# Designing a minibinder against UDP-2,3-diacylglucosamine hydrolase

The target is UDP-2,3-diacylglucosamine hydrolase from Salmonella paratyphi B.

Target sequence: MATLFIADLHLQTEEPAIVAGFLRFLAVEARQADALYILGDLFEAWIGDDDPNPLHREMAVAIKSLVDSGVPCFFIHGNRDFLIGKRFARESGMTLLPQEKVLDLYGRNVLIMHGDTLCTDDAGYQAFRAKVHNPWVQRLFLTLPLFIRRRIAARMRAGSKAANSSKSLDIMDVNAQTVVAEMEKHRVQWLIHGHTHRPAVHELSANDQPAFRVVLGAWHHEGSMVKVTPDNVELIAFPL

Starting binder: MRVPPDGEESRFRNLSPEDMEYYLREVRRAARELGAWHVIFSIRTHSFYFIDADGDEWVAFAEDGRARYLRRRRRRR

Predicted starting complex, target first:
Amino acid sequence: MATLFIADLHLQTEEPAIVAGFLRFLAVEARQADALYILGDLFEAWIGDDDPNPLHREMAVAIKSLVDSGVPCFFIHGNRDFLIGKRFARESGMTLLPQEKVLDLYGRNVLIMHGDTLCTDDAGYQAFRAKVHNPWVQRLFLTLPLFIRRRIAARMRAGSKAANSSKSLDIMDVNAQTVVAEMEKHRVQWLIHGHTHRPAVHELSANDQPAFRVVLGAWHHEGSMVKVTPDNVELIAFPL
Amino acid sequence: MRVPPDGEESRFRNLSPEDMEYYLREVRRAARELGAWHVIFSIRTHSFYFIDADGDEWVAFAEDGRARYLRRRRRRR
């Protein structure tokens, strides 16, 4: 049938059209799928599974409804929501995946990831990422009261904005050599990722053969998904 | 608008991210004018396409830096 991939929805209460579009996607498109994969940045920000934000509960119920209907849902952490943990996974019925995964999709081996680890020209971001993915740092942060966590997260977002405003777009995109290295390491001819918000299908060479890197778009004015069938891979843009 | 022969010239190979974003915007614009719901890029055929409100398939191609499209007739069964 089909397997669906989405990423970079950046759900927040301030974007009700995106929330409504996601709910419609779950109710209609995703119900027809063999599986749904969310490749990170489902939420604009995440400070812990104990955050009482009503949006988080609403989305957990909607995703759980999809999972209960027989469509498994999988999640790879993004750079905005890397603190999503086991409580939210249980509430939503999602299965948390490691940051990189190779899938067998109808006989086609596909590497999936969020995509931020491919941006190796952005040394500042990679250094930041290494720090915040430290399990001890995360455990310590999660012990703090929520209002302190909110303040820390807000300061970190402001710092990232300042740093990114001084960078070229080329530095923040994926590094071509890193892409090839990852695809060859995993022995795949297909890569699906998000993060860069630049939807595209890139034809390249990996393992001395034609290979494809398919980039999911962010959800803003329109939604974006990748649909994998036995016969094809499609990058689809649709209204919300 | 020049209309090439069916199939081959509608293919979009080796698109840069900038070209992909550009062609997605242009095909979306055409699709909205014709009442289409969504735009698809097929890796198998290297083509953008959409289905208009009447159910007719449109396959896009690039000419002079702008997306153009060929109308395909709906197959009768």

All structures and outcomes here are computed predictions, not laboratory measurements.

## M to F at position 20, W to R at position 37

The starting binder has no reliably modelled placement, so its contacts are unknown. What happens with a ring in its first helix and a positive charge in a loop?

Prediction: This variant scores far above the start and becomes the current lead. Binder F20 rests on target P199, A200 and L235, plausibly burying a nonpolar patch. Binder R37 meets target P239 but lies near the target's positive R24.

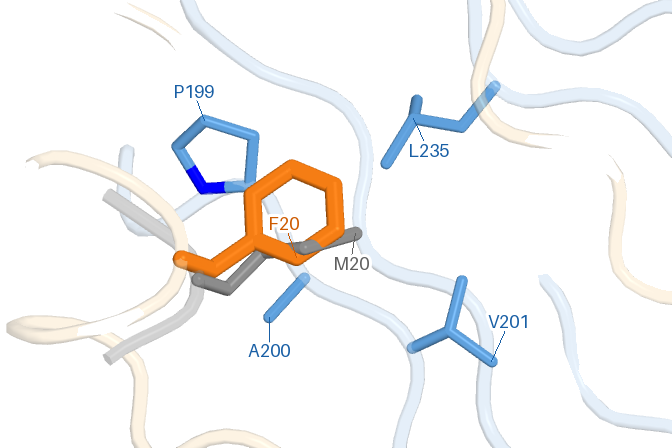
M to F at position 20, with the old side chain gray, the new orange, and target P199, A200, V201 and L235 blue. In every panel, a dashed line is a polar contact in that particular model; only those that persist from model to model count as bonds in the text.

## R to P at position 37, H to Y at position 38

Binder R37 touches target P239, while binder H38 hydrogen-bonds to target E29 and lies against I236 and F238. Do proline and tyrosine suit this loop?

Prediction: The edits are expected to enhance affinity and are carried forward. Those contacts persist, binder Y38 adds packing against target E29, and binder R28 reaches target F238. Removing the charge beside target R24 probably helps, though neither edit is tested alone.

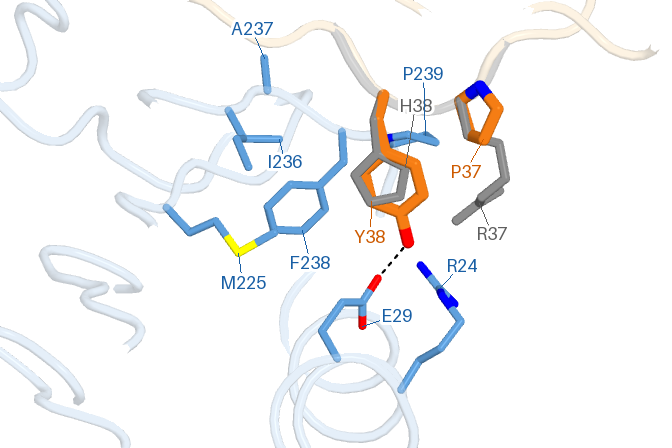
R to P at position 37 and H to Y at position 38, with target R24, E29, I236, F238 and P239.

## P to E at position 17, R to Y at position 44

Binder P17 sits against target R198 and H202, and binder R44's backbone hydrogen-bonds to target N232. How do glutamate and tyrosine compare?

Prediction: The variant is inferior by the score. Binder E17 forms a salt bridge with target R198 but approaches the negative D173, which may offset it. Binder Y44 hydrogen-bonds to target R108 and touches W190, D231 and N232, so added contacts need not mean improvement.

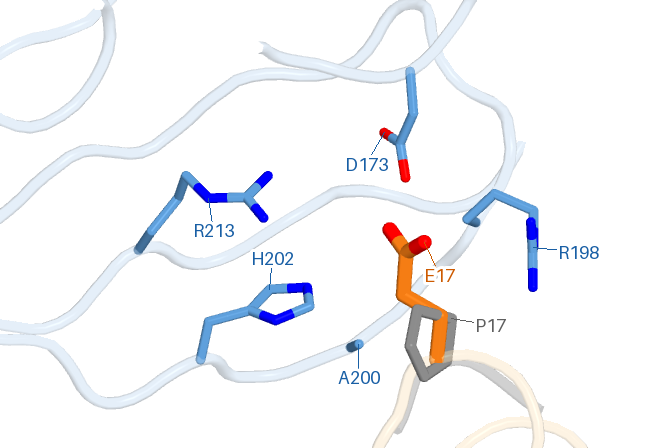
P to E at position 17, with target D173, R198 and H202.

## F to M at position 20, H to Y at position 46

Binder F20 covers target P199, A200 and L235, and binder H46 touches target E203. What follows from restoring methionine and adding tyrosine?

Prediction: A much weaker binder is expected. Binder M20 keeps only target A200, while binder Y46 hydrogen-bonds to target E203. The likely cost is losing the ring, whose broad face covers the patch better than a flexible chain.

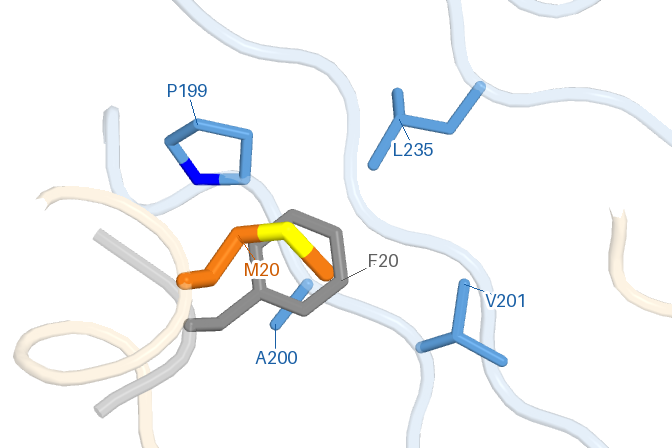
F to M at position 20, with target P199, A200 and L235.

## Y to I at position 38, I to S at position 43

Binder Y38 contacts target E29, I236 and F238. Binder I43 nestles among target W190, V201, F212 and V233. How do isoleucine and serine fare in their places?

Prediction: This variant scores far below the current lead. The binder docks differently, with its I38 now against target W190, V201 and F212, and its S43 only grazing other residues. Small, polar serine probably cannot hold that hydrophobic pocket.

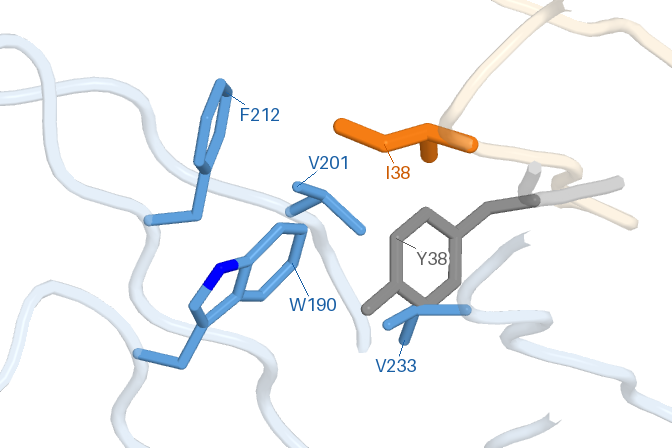
Y to I at position 38, with the old binder overlaid on the new pose beside target W190, V201, F212 and V233.

## Y to N at position 38, H to R at position 46

Binder Y38 hydrogen-bonds to target E29, and binder H46 leans on target E203. What do asparagine and arginine do here?

Prediction: The score is about level, and the current lead stays. Binder N38 loses the bond and merely brushes target I236 through P239. Binder R46 forms a salt bridge with target E203 and touches F212. Either loss and gain cancel, or neither matters much.

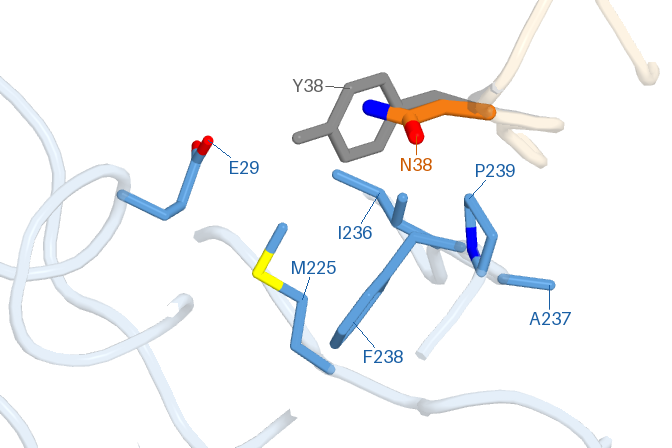
Y to N at position 38, with target E29, I236 and F238.

## R to Y at position 13, E to Y at position 21, R to M at position 28, I to L at position 43

Binder R13, E21 and R28 form salt bridges with target E203, R198 and E222 respectively, while binder I43 occupies the pocket. How does an uncharged set compare?

Prediction: The edits are expected to reduce affinity slightly. Binder Y13 touches target E203, binder Y21 target P199, and binder M28 target E222 and A237. Binder L43 keeps the pocket. The lost bridges may cost little because packing and a new bridge, from binder R25 to target E222, compensate.

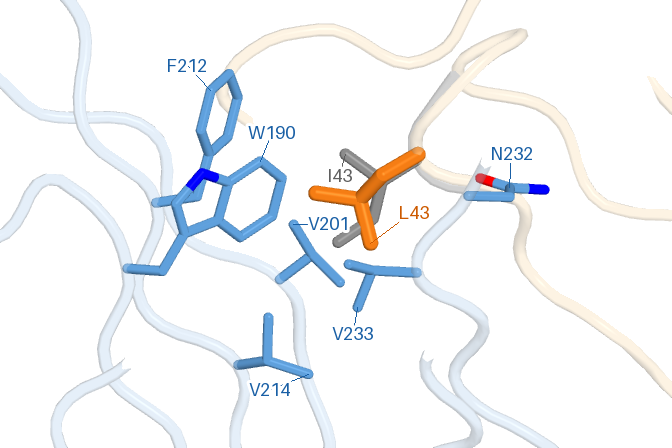
I to L at position 43, with target W190, V201, F212 and V233.

## N to G at position 14, E to Q at position 26, I to V at position 43, Y to S at position 49

Binder N14 hydrogen-bonds to target E203's backbone, and binder Y49 to target E234. Binder I43 fills the pocket, while E26 has no lasting contact. Does this mostly smaller set matter?

Prediction: Expected affinity hardly changes, and the edits are not kept. Both hydrogen bonds vanish, suggesting they are dispensable. Binder V43, still branched and nonpolar, retains the pocket contacts.

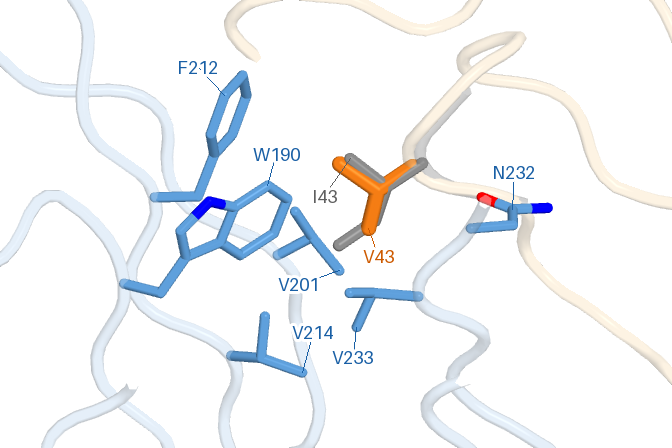
I to V at position 43, with target W190, V201, F212 and V233.

## E to W at position 21, I to V at position 40

Binder E21 pairs with target R198, and binder I40 lies across target E234 and I236. What comes of enlarging one and trimming the other?

Prediction: The variant roughly ties the current lead, which stays. Binder V40 keeps the same neighbours, while binder W21 settles against target P199, perhaps making up for the salt bridge.

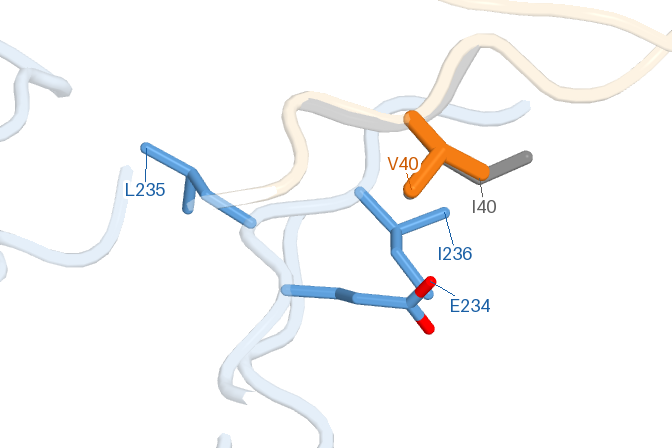
I to V at position 40, with target E234 and I236.

## H to L at position 46, Y to S at position 49

On the binder's second strand, H46 meets target E203 and Y49 hydrogen-bonds to target E234. What happens without these rings?

Prediction: Little change in affinity is expected, and neither edit is kept. Binder L46 skims target E203 and F212, and binder S49 makes no lasting contact. Both positions appear peripheral.

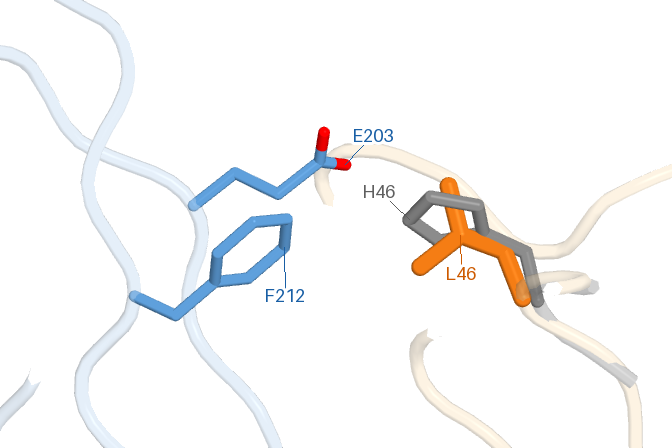
H to L at position 46, with target E203 and F212.

## F to V at position 41, Y to K at position 49

Binder F41 touches target V201 and pairs backbones with L235. Binder Y49 hydrogen-bonds to target E234. How do valine and lysine fare?

Prediction: The variant is far inferior by the score. It can no longer be placed reliably, leaving no contacts to explain why. Since position 49 tolerates serine, losing the binder's F41 ring is the likelier cause, though lysine may contribute.

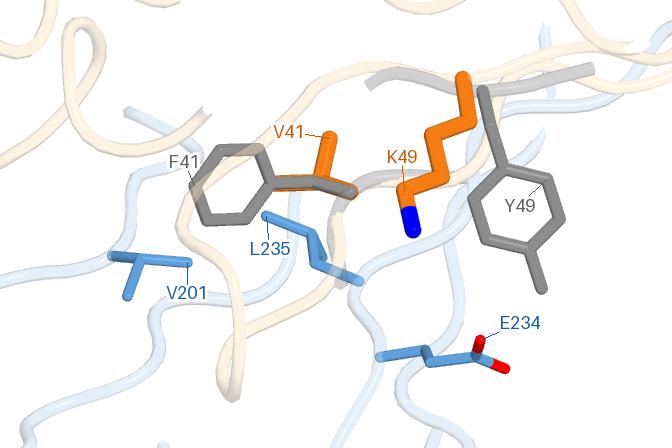
F to V at position 41 and Y to K at position 49, with target V201, E234 and L235.

## Y to F at position 38, H to F at position 46

Binder Y38 hydrogen-bonds to target E29, and binder H46 touches target E203. What if both become phenylalanine?

Prediction: The score barely moves, and the current lead stands. Binder F38 still lies against target E29, I236 and F238, so the hydroxyl seems optional. Binder F46 contacts target E203 and F212.

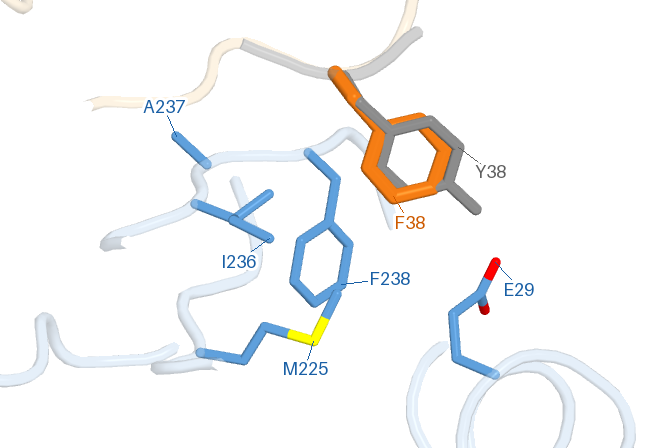
Y to F at position 38, with target E29, I236 and F238.

## V to R at position 3, G to P at position 7, H to R at position 46, R to E at position 66

Of these binder residues, only H46 consistently touches the target, at E203. Do the edits shift the score?

Prediction: The variant scores about the same and is set aside. Binder R46 gains a salt bridge to target E203 as binder R13 loses its own, possibly an even exchange. The other edited residues stay off the interface.

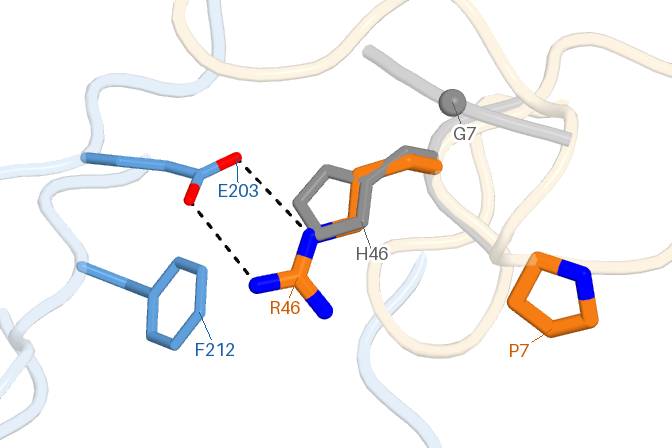
H to R at position 46 and G to P at position 7, with target E203 and F212.

## L to I at position 24, V to M at position 39

Binder L24 rests on target A237, whose backbone pairs with binder V39. What do these nonpolar swaps do?

Prediction: They are expected to reduce affinity greatly. Binder M39 keeps the pairing and presses on target A237, while binder I24 only grazes target P199 and A200. Binder F20 loses target P199, and binder R13 and E18 lose salt bridges. The helix may shift, through crowding by methionine or isoleucine's branching near the backbone.

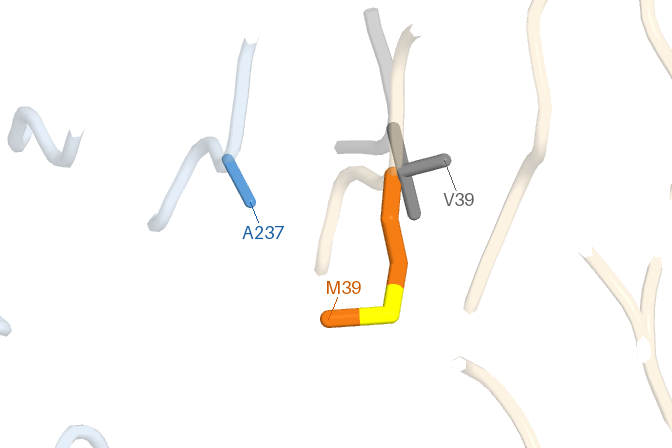
V to M at position 39, with target A237.

## I to H at position 40, F to Y at position 41, I to V at position 43, Y to S at position 49

Binder I40 and Y49 both meet target E234, binder F41 touches target V201, and binder I43 occupies the pocket. How does this more polar combination fare?

Prediction: It scores below the current lead. Binder H40 gains a hydrogen bond to target E234 as S49 loses one, and binder Y41 and V43 preserve their contacts. With V43 and S49 tolerated earlier, a poorly accommodated hydroxyl on Y41 is one possibility, but the contacts do not settle it.

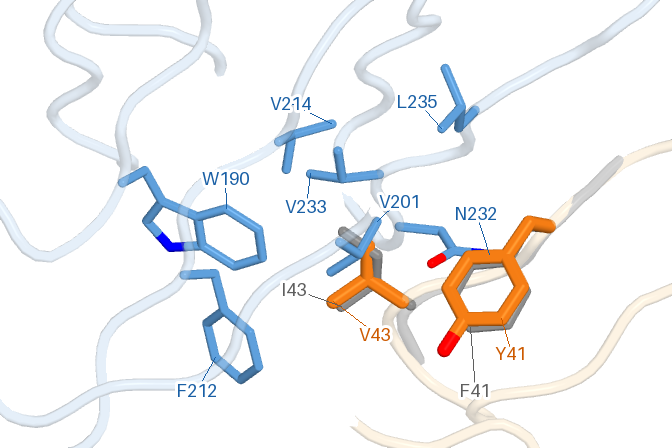
I to V at position 43 and F to Y at position 41, with target W190, V201, F212 and L235.

## P to A at position 17, E to Q at position 26, I to H at position 40, I to V at position 43

Binder P17 touches target R198 and H202, and binder I40 target E234 and I236. Binder I43 sits in the pocket, with E26 off the interface. What does this combination do?

Prediction: A stronger binder is expected, and it becomes the current lead. Binder A17 keeps target R198, binder V43 holds the pocket, and binder H40 hydrogen-bonds to target E234. That bond may help, although no edit is isolated. Because H40 and V43 appear here too, Y41 looks more responsible for the previous decline.

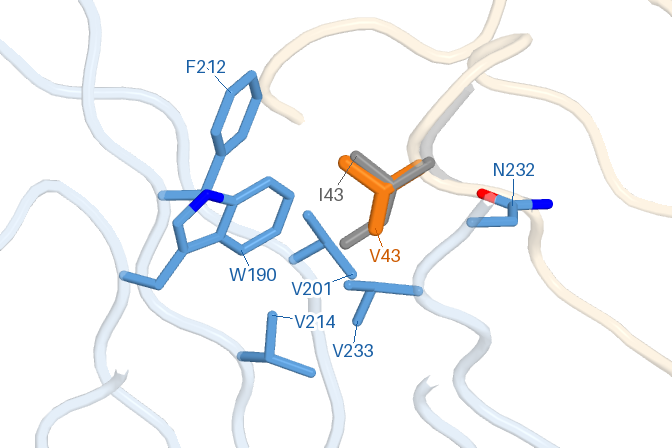
I to V at position 43, with target W190, V201, F212 and V233.

## What this target wants from a binder

That last variant is the best overall and scores far above the start. It carries F20, P37 and Y38 from the early variants, plus A17, Q26, H40 and V43.

Final binder: MRVPPDGEESRFRNLSAEDFEYYLRQVRRAARELGAPYVHFSVRTHSFYFIDADGDEWVAFAEDGRARYLRRRRRRR

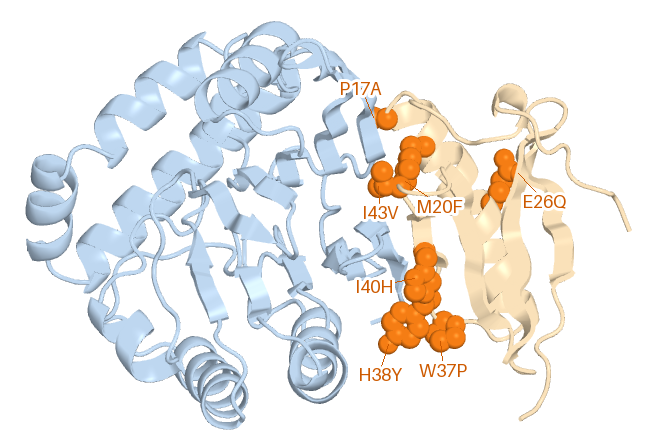
The final complex, with the target pale blue, the binder pale orange and side chains changed from the start as orange spheres.

The predictions favor backbone pairing of binder positions 39, 41 and 43 with target A237, L235 and V233. They favor phenylalanine at 41, isoleucine or valine at 43 for the target's W190 pocket, and phenylalanine at 20 over target P199, A200 and L235. Leucine at 24 and valine at 39 are best kept together.

Around this core, proline at 37, histidine at 40 and charges complementing target R198, E203 and E222 appear suitable, while position 46 accepts varied side chains. The predictions argue against serine at 43, methionine at 20, valine or tyrosine at 41, and like charges near target R24 or D173, though each warning is inferred from combined edits.